The binder in these designs covers a mixed surface of its target, a Pseudomonas antitoxin of the MqsA family: exposed strands and an adjoining helix, bearing both hydrophobic and charged side chains. The binder is a 120-residue nanobody, numbered sequentially rather than by an antibody scheme. All structures and binding outcomes here come from computation, with nothing measured in a laboratory.

Target: MKMKRECLCCGAPQGMARFEGRALEVSYQDLKRTVPGLAGWACSECNEVEFDTDSALRYAKAGDELIEDARQAVAEEMKRMRKRLNRTQKQMVAIAGGGHNAFSRYERAEVEPPRALWVLLTLLDRNPSLIQQVEQIAAEGAVKLDHLVAEKGKARLEY

Starting binder: DVQLVESGGGLVQPGGSLRLSCAASGDTFSLNNMGWYRQAPGKQRELVATIFSQGITFYADSVKGRFTISRDNAKNTVYLQMNSLRPEDTAVYYCNAKKGGLFSSSRDYWGQGTLVTVSS

Backbone model:
Amino acid sequence: MKMKRECLCCGAPQGMARFEGRALEVSYQDLKRTVPGLAGWACSECNEVEFDTDSALRYAKAGDELIEDARQAVAEEMKRMRKRLNRTQKQMVAIAGGGHNAFSRYERAEVEPPRALWVLLTLLDRNPSLIQQVEQIAAEGAVKLDHLVAEKGKARLEY
Amino acid sequence: DVQLVESGGGLVQPGGSLRLSCAASGDTFSLNNMGWYRQAPGKQRELVATIFSQGITFYADSVKGRFTISRDNAKNTVYLQMNSLRPEDTAVYYCNAKKGGLFSSSRDYWGQGTLVTVSS
Repeated sequence: MKMKRECLCCGAPQGMARFEGRALEVSYQDLKRTVPGLAGWACSECNEVEFDTDSALRYAKAGDELIEDARQAVAEEMKRMRKRLNRTQKQMVAIAGGGHNAFSRYERAEVEPPRALWVLLTLLDRNPSLIQQVEQIAAEGAVKLDHLVAEKGKARLEY
Repeated sequence: DVQLVESGGGLVQPGGSLRLSCAASGDTFSLNNMGWYRQAPGKQRELVATIFSQGITFYADSVKGRFTISRDNAKNTVYLQMNSLRPEDTAVYYCNAKKGGLFSSSRDYWGQGTLVTVSS
């Protein structure tokens, strides 16, 4: 087996060197995970890296698993935060909106929660006594919206 | 939302070269891996090359040593340089990009394809 070959990226005749057993990071935005035991070719001149087939599959799978594991962690944290607030999934819909199954789906990682909802729940987890105020704001907003819609209907009739 | 537009396909003789381009537009901030697939008539779509977000590459055995994938991050464009083309490389070539996040659904994006014909 050749241990060196031409780099097609930069043209260096012996630029690509064989590597085996190398650990490389897969990343997704700010999340990172180390993938061990990778094999391929790396250019000493231009730093081009090319995976063997099995290493590319493992690296791609590790990237997918990183995202999936992170989503599961978000779902579990959603459940923990809700339970600490002593609210049912249905009660949380009054705050967050969505269908009656929305929180069940968030907590099973079937649907990703909106970022704003994640931030709100994190704030409530840090300040649990705020939950009553948040519920009051949601209820007052619904009453205000009802009034605003009624005024629009009244304006239509006057034209 | 992301749109992928391939270009650079055409008719070329065996042994010739082509360079395919895939321009990504729209919400490209969270794109990760990009790659090229191809589909010959009556066959399944197959992976040709991948470029991971870290710049690491992979090539199918059938194209190793002949094809080179590269990425210009400033232009959000991925290239496939195809050298020493063979009749077996005749296919529609599709650009692929993956997008996903903790607070949005994962999605694969595909271009409309560009035809490469290698014939004497």

Each design is built from the incumbent, the best so far, and compared with it. Changed positions belong to the binder, and the residues they touch belong to the target.

In CDR2, F52 packs against F51, A56, Y59 and A60. In CDR3, L102 touches L31 and A70, and F103 touches R115 and W118. How do F to W at position 52, L to I at 102 and F to Y at 103 alter predicted recognition?

Result: Recognition worsens sharply, and the model cannot place the binder reliably. Tryptophan may crowd its site, but the three changes cannot be separated.

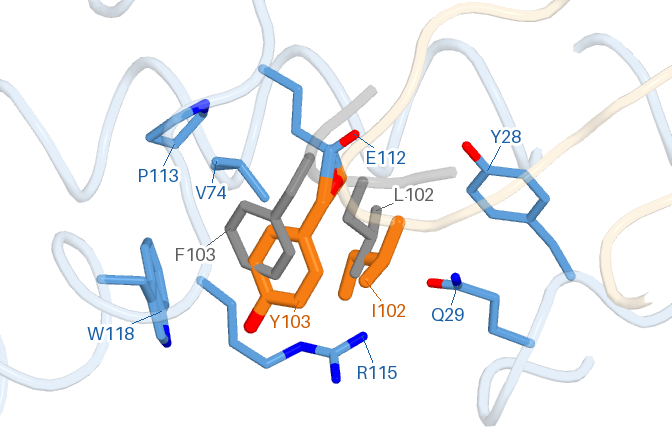
L to I at 102 and F to Y at 103 near target Y28, R115 and W118, with old side chains gray, new ones orange and target residues blue. Each close-up shows one of several predicted models, with close polar atoms joined by dashes; only those that persist from model to model count as bonds in the text.

Q54 in CDR2 hydrogen-bonds to S27 and Y59, while F103 rests on R115 and W118. Do Q to V at position 54 and F to D at 103 make a stronger or weaker predicted binder?

Result: A much weaker one, with no dependable pose. Valine lacks the hydrogen-bonding amide and aspartate lacks the ring, so either could be costly.

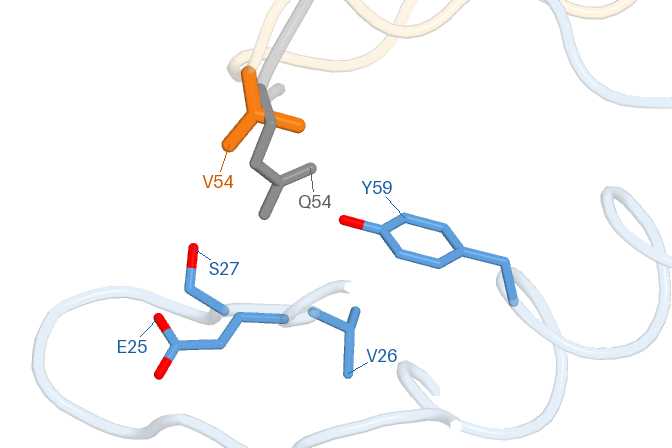
Q to V at 54, overlaid on the earlier pose, near target S27 and Y59.

N32 in CDR1 touches Y28, and S106 in CDR3 hydrogen-bonds to R71. Is a colleague right that N to Y at position 32 with S to T at 106 weakens predicted binding?

Result: No, predicted binding is comparable, and the incumbent stays. T106 keeps a hydroxyl and the bond to R71. Y32 finds no lasting partner and binder F103 leaves R115 and W118, suggesting these contacts matter little.

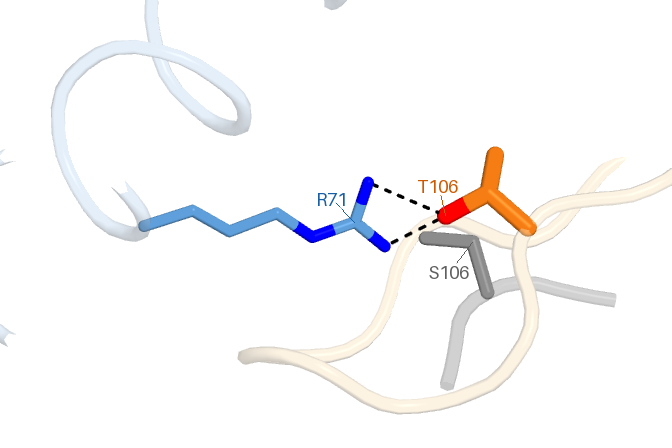
S to T at 106 beside target R71.

L102 packs on L31 and A70, and S105, also in CDR3, grazes E112. What happens to predicted affinity with L to Y at position 102 and S to P at 105?

Result: Predicted affinity rises, and this design becomes the incumbent. Y102 packs on Y28, while P105 still only grazes E112. Aromatic packing or a loop stiffened by proline could explain the gain.

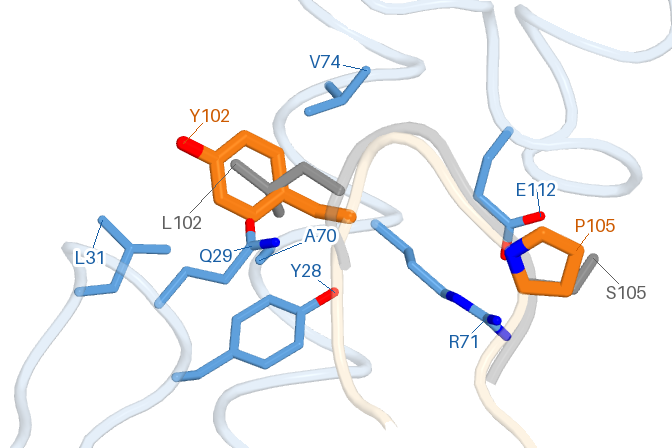
L to Y at 102 and S to P at 105 near target Y28, L31, A70 and E112.

F58 in CDR2 lies against D52, T53 and A56, and G101 in CDR3 brushes Y28. Could F to N at position 58 with G to R at 101 boost predicted binding?

Result: No, predicted binding drops steeply and the pose becomes uncertain. A packing ring and a flexible glycine disappear together, leaving the cause open.

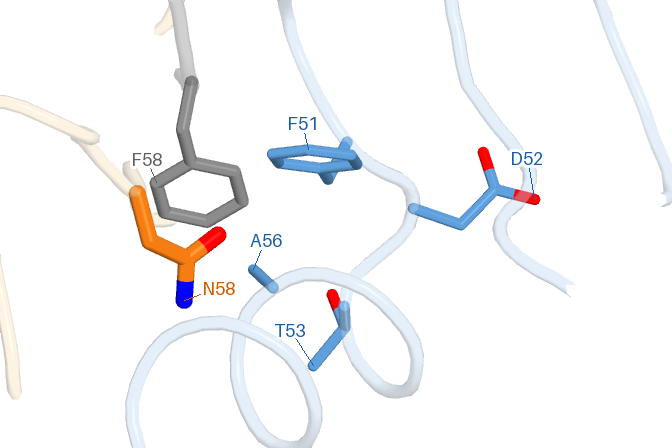
F to N at 58 near target D52, T53 and A56.

In CDR3, G100 skims Y28, and S106 now has no stable partner. Does a design with G to S at position 100 and S to R at 106 lose predicted affinity?

Result: Yes, it does. R106 forms a salt bridge with D64, and S100 lightly touches Y28 and I67. These contacts do not explain the loss, though an exposed salt bridge often gains little over solvation by water.

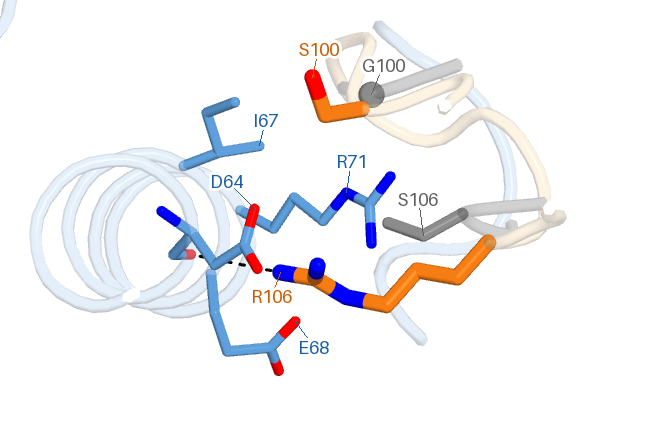
S to R at 106 and G to S at 100 near target D64, I67 and R71, with the old binder overlaid on the new pose.

F58 packs on D52, T53 and A56, and F103 on V74, R115 and W118. How do F to T at position 58 and F to Y at 103 affect predicted recognition?

Result: Recognition is far poorer, with no trustworthy pose. Threonine may cover too little surface, or the tyrosine hydroxyl may be awkward to bury.

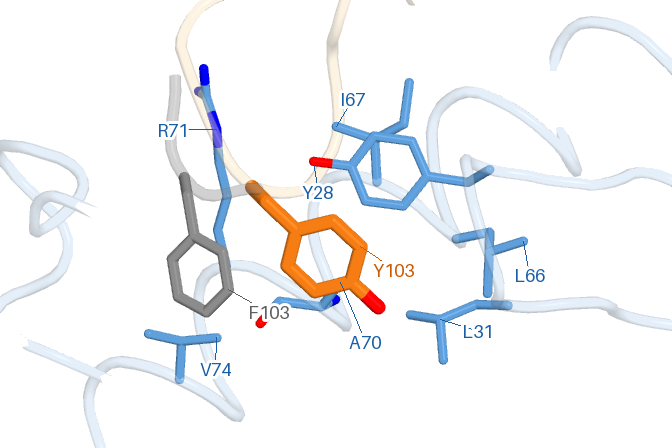
F to Y at 103, overlaid on the earlier pose, near target A70, R71 and V74.

S53 in CDR2 just reaches S27, as G100 does Y28. With S to T at position 53 and G to P at 100, is the binder predicted to be stronger or weaker?

Result: Much weaker. T53 holds no contact, yet P100 packs on Y28 and I67, and binder F103 gains V111 and E112. Both replacements of G100 appear in poorer designs, so the loop may need glycine's freedom, though neither is tested alone.

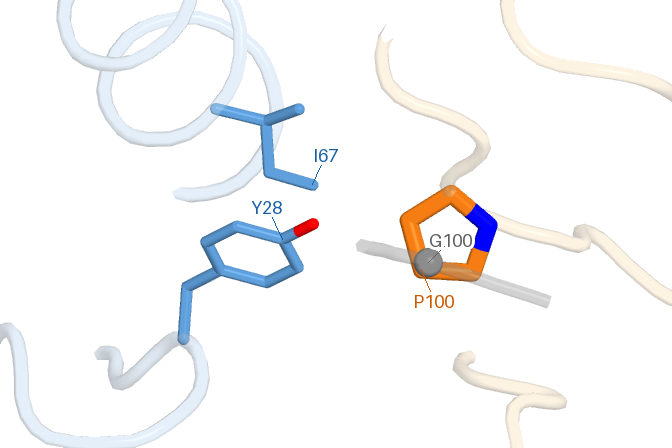
G to P at 100 beside target Y28 and I67.

Q54 bonds to S27 and Y59, I56 in CDR2 packs on V49, F51 and Y59, and Y102 meets Y28. Would you agree that Q to N at position 54, I to L at 56 and Y to H at 102 lower predicted affinity?

Result: Yes, greatly, and no convincing pose emerges. The changes look conservative, but a shorter amide, shifted branching and a smaller ring could each disturb the fit.

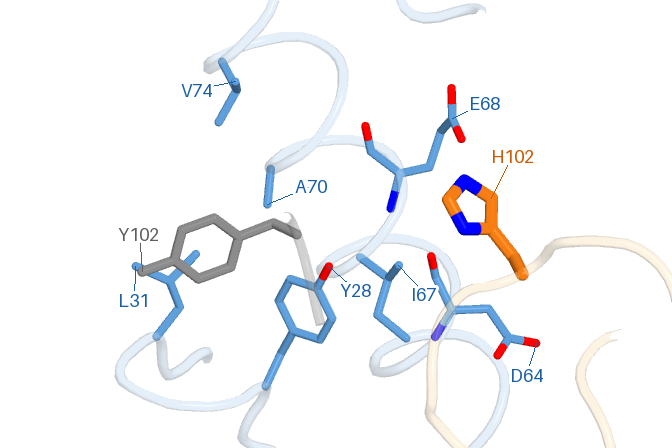
Y to H at 102, overlaid on the earlier pose, near target Y28, L31 and I67.

I56 contacts V49, F51 and Y59, F58 contacts D52, T53 and A56, and G101 brushes Y28. How does predicted affinity respond to I to P at position 56, F to N at 58 and G to R at 101?

Result: It rises, giving a new incumbent. P56 packs on V49 and F51. N58 hydrogen-bonds to T53 and the F51 backbone and touches A56, while R101 grazes I67 and R71. The same changes at 58 and 101 fare badly without P56, so proline makes the difference here, perhaps by shaping CDR2 so that N58 can bond.

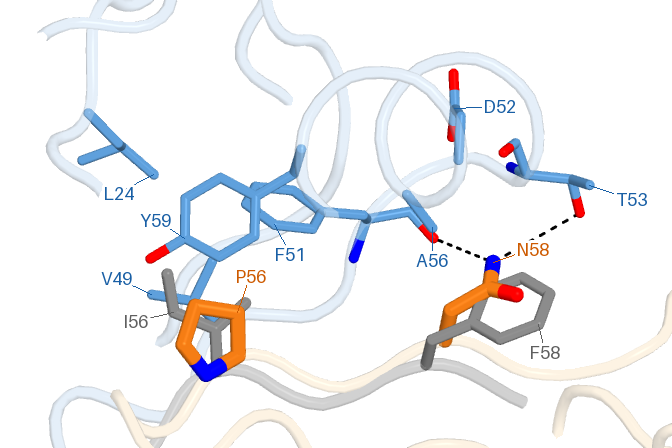
F to N at 58 and I to P at 56 near target V49, F51, T53 and A56.

P56 sits on V49 and F51, N58 bonds to F51 and T53, and Y102 now lacks a consistent contact. Could P to V at position 56, N to K at 58 and Y to I at 102 strengthen predicted binding?

Result: No, it weakens markedly, and the binder has no reliable placement. Among other possibilities, lysine may be too long to reproduce asparagine's bonds.

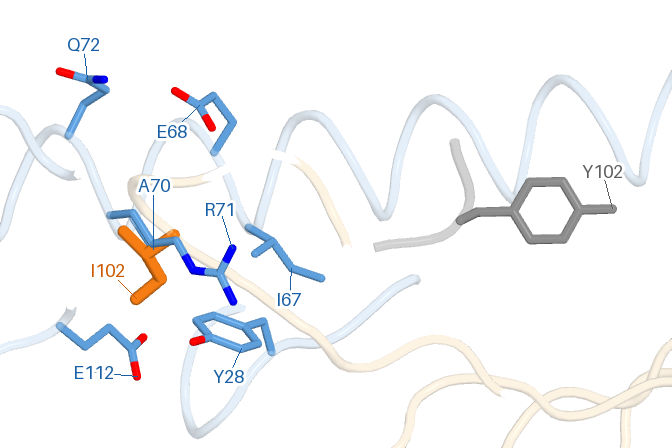
Y to I at 102, overlaid on the earlier pose, near target Y28, I67 and R71.

N58 bonds to F51 and T53, and the binder's Y59 in CDR2 packs on E50. Is predicted affinity lost with N to D at position 58 and Y to W at 59?

Result: Yes, heavily, and the pose is unresolved. Aspartate loses the amide's hydrogen-bond donor and brings negative charge near target E50 and D52. Tryptophan's bulk may also contribute.

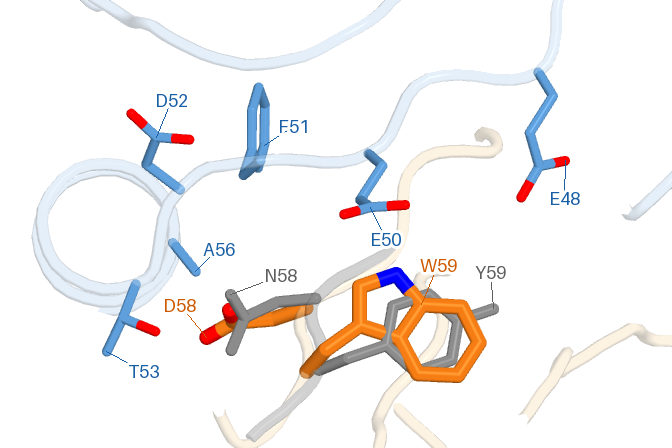
N to D at 58 and Y to W at 59, overlaid on the earlier pose, near target E50, F51, D52 and T53.

F52 packs on F51, A56, Y59 and A60, P56 on V49 and F51, and R101 grazes I67 and R71. What do F to P at position 52, P to G at 56 and R to T at 101 do to predicted recognition?

Result: Recognition deteriorates greatly, with no credible pose. Shrinking both CDR2 residues probably strips away packing around target F51.

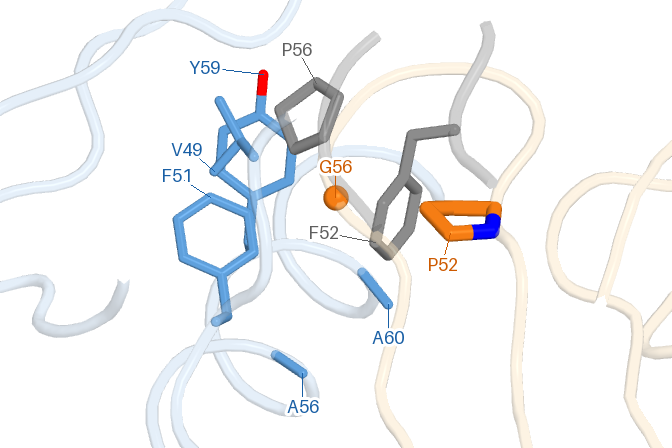
F to P at 52 and P to G at 56 near target V49, F51, Y59 and A60.

F52 and N58 both contact F51 and A56, while Y102 has no regular partner. Do F to S at position 52, N to T at 58 and Y to E at 102 give a stronger or weaker predicted binder?

Result: A far weaker one, which the model cannot confidently position. Lost aromatic packing, lost amide bonds or a new acid near the target's acidic helix could each be responsible.

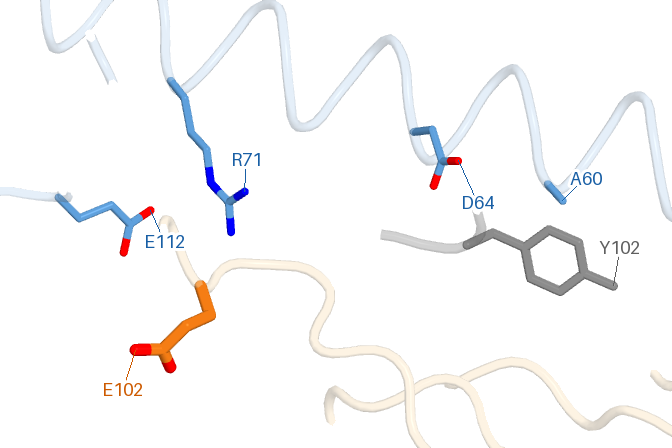
Y to E at 102, overlaid on the earlier pose, near target A60, D64 and R71.

N32 now makes no lasting contact, and P56 packs on V49 and F51. Is a colleague right that N to Y at position 32 with P to F at 56 weakens predicted binding?

Result: No, predicted binding is stronger, and this design takes over. F56 reaches L24 and Y59 as well as V49 and F51, while Y32 has no steady partner. Binder R101 gains packing on D64 and I67, and Q54 loses a bond to the S27 backbone. Fuller coverage of the hydrophobic patch is a plausible reason, although the changes are not separated.

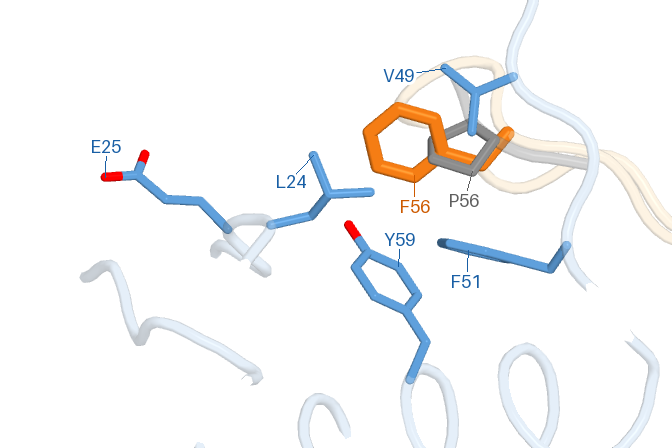
P to F at 56 near target L24, V49, F51 and Y59.

That design is the best overall, predicted to bind far better than the start through a confidently modelled interface. It carries Y32, F56, N58, R101, Y102 and P105.

Final binder: DVQLVESGGGLVQPGGSLRLSCAASGDTFSLYNMGWYRQAPGKQRELVATIFSQGFTNYADSVKGRFTISRDNAKNTVYLQMNSLRPEDTAVYYCNAKKGRYFSPSRDYWGQGTLVTVSS

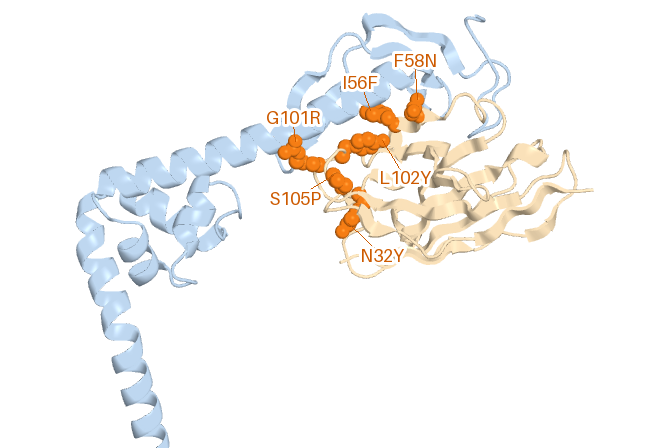
The final complex, with the target pale blue, the binder pale orange and side chains that differ from the start as orange spheres.

The predictions favor a binder anchored by CDR2. Phenylalanines at 52 and 56 cover target L24, V49, F51, A56, Y59 and A60. Binder T57, never changed, pairs its backbone with V49 and F51 and hydrogen-bonds to E48. Neutral amides suit the borders, with binder Q54 bonding to target Y59 and N58 to F51 and T53, though N58 appears to depend on the residue at 56. The binder's Y59 packs on E50.

Along the helix, the favored CDR3 offers a positive charge and two rings. R101 forms a salt bridge with E68, Y102 packs on A60, and F103 packs on L57, A60 and K61, with both aromatic residues bonding to D64 through their backbones.

The predictions discourage replacing binder F52, Q54, G100 or F103, and putting threonine or a charged residue at 58. These cautions remain tentative because each comes from designs with several changes.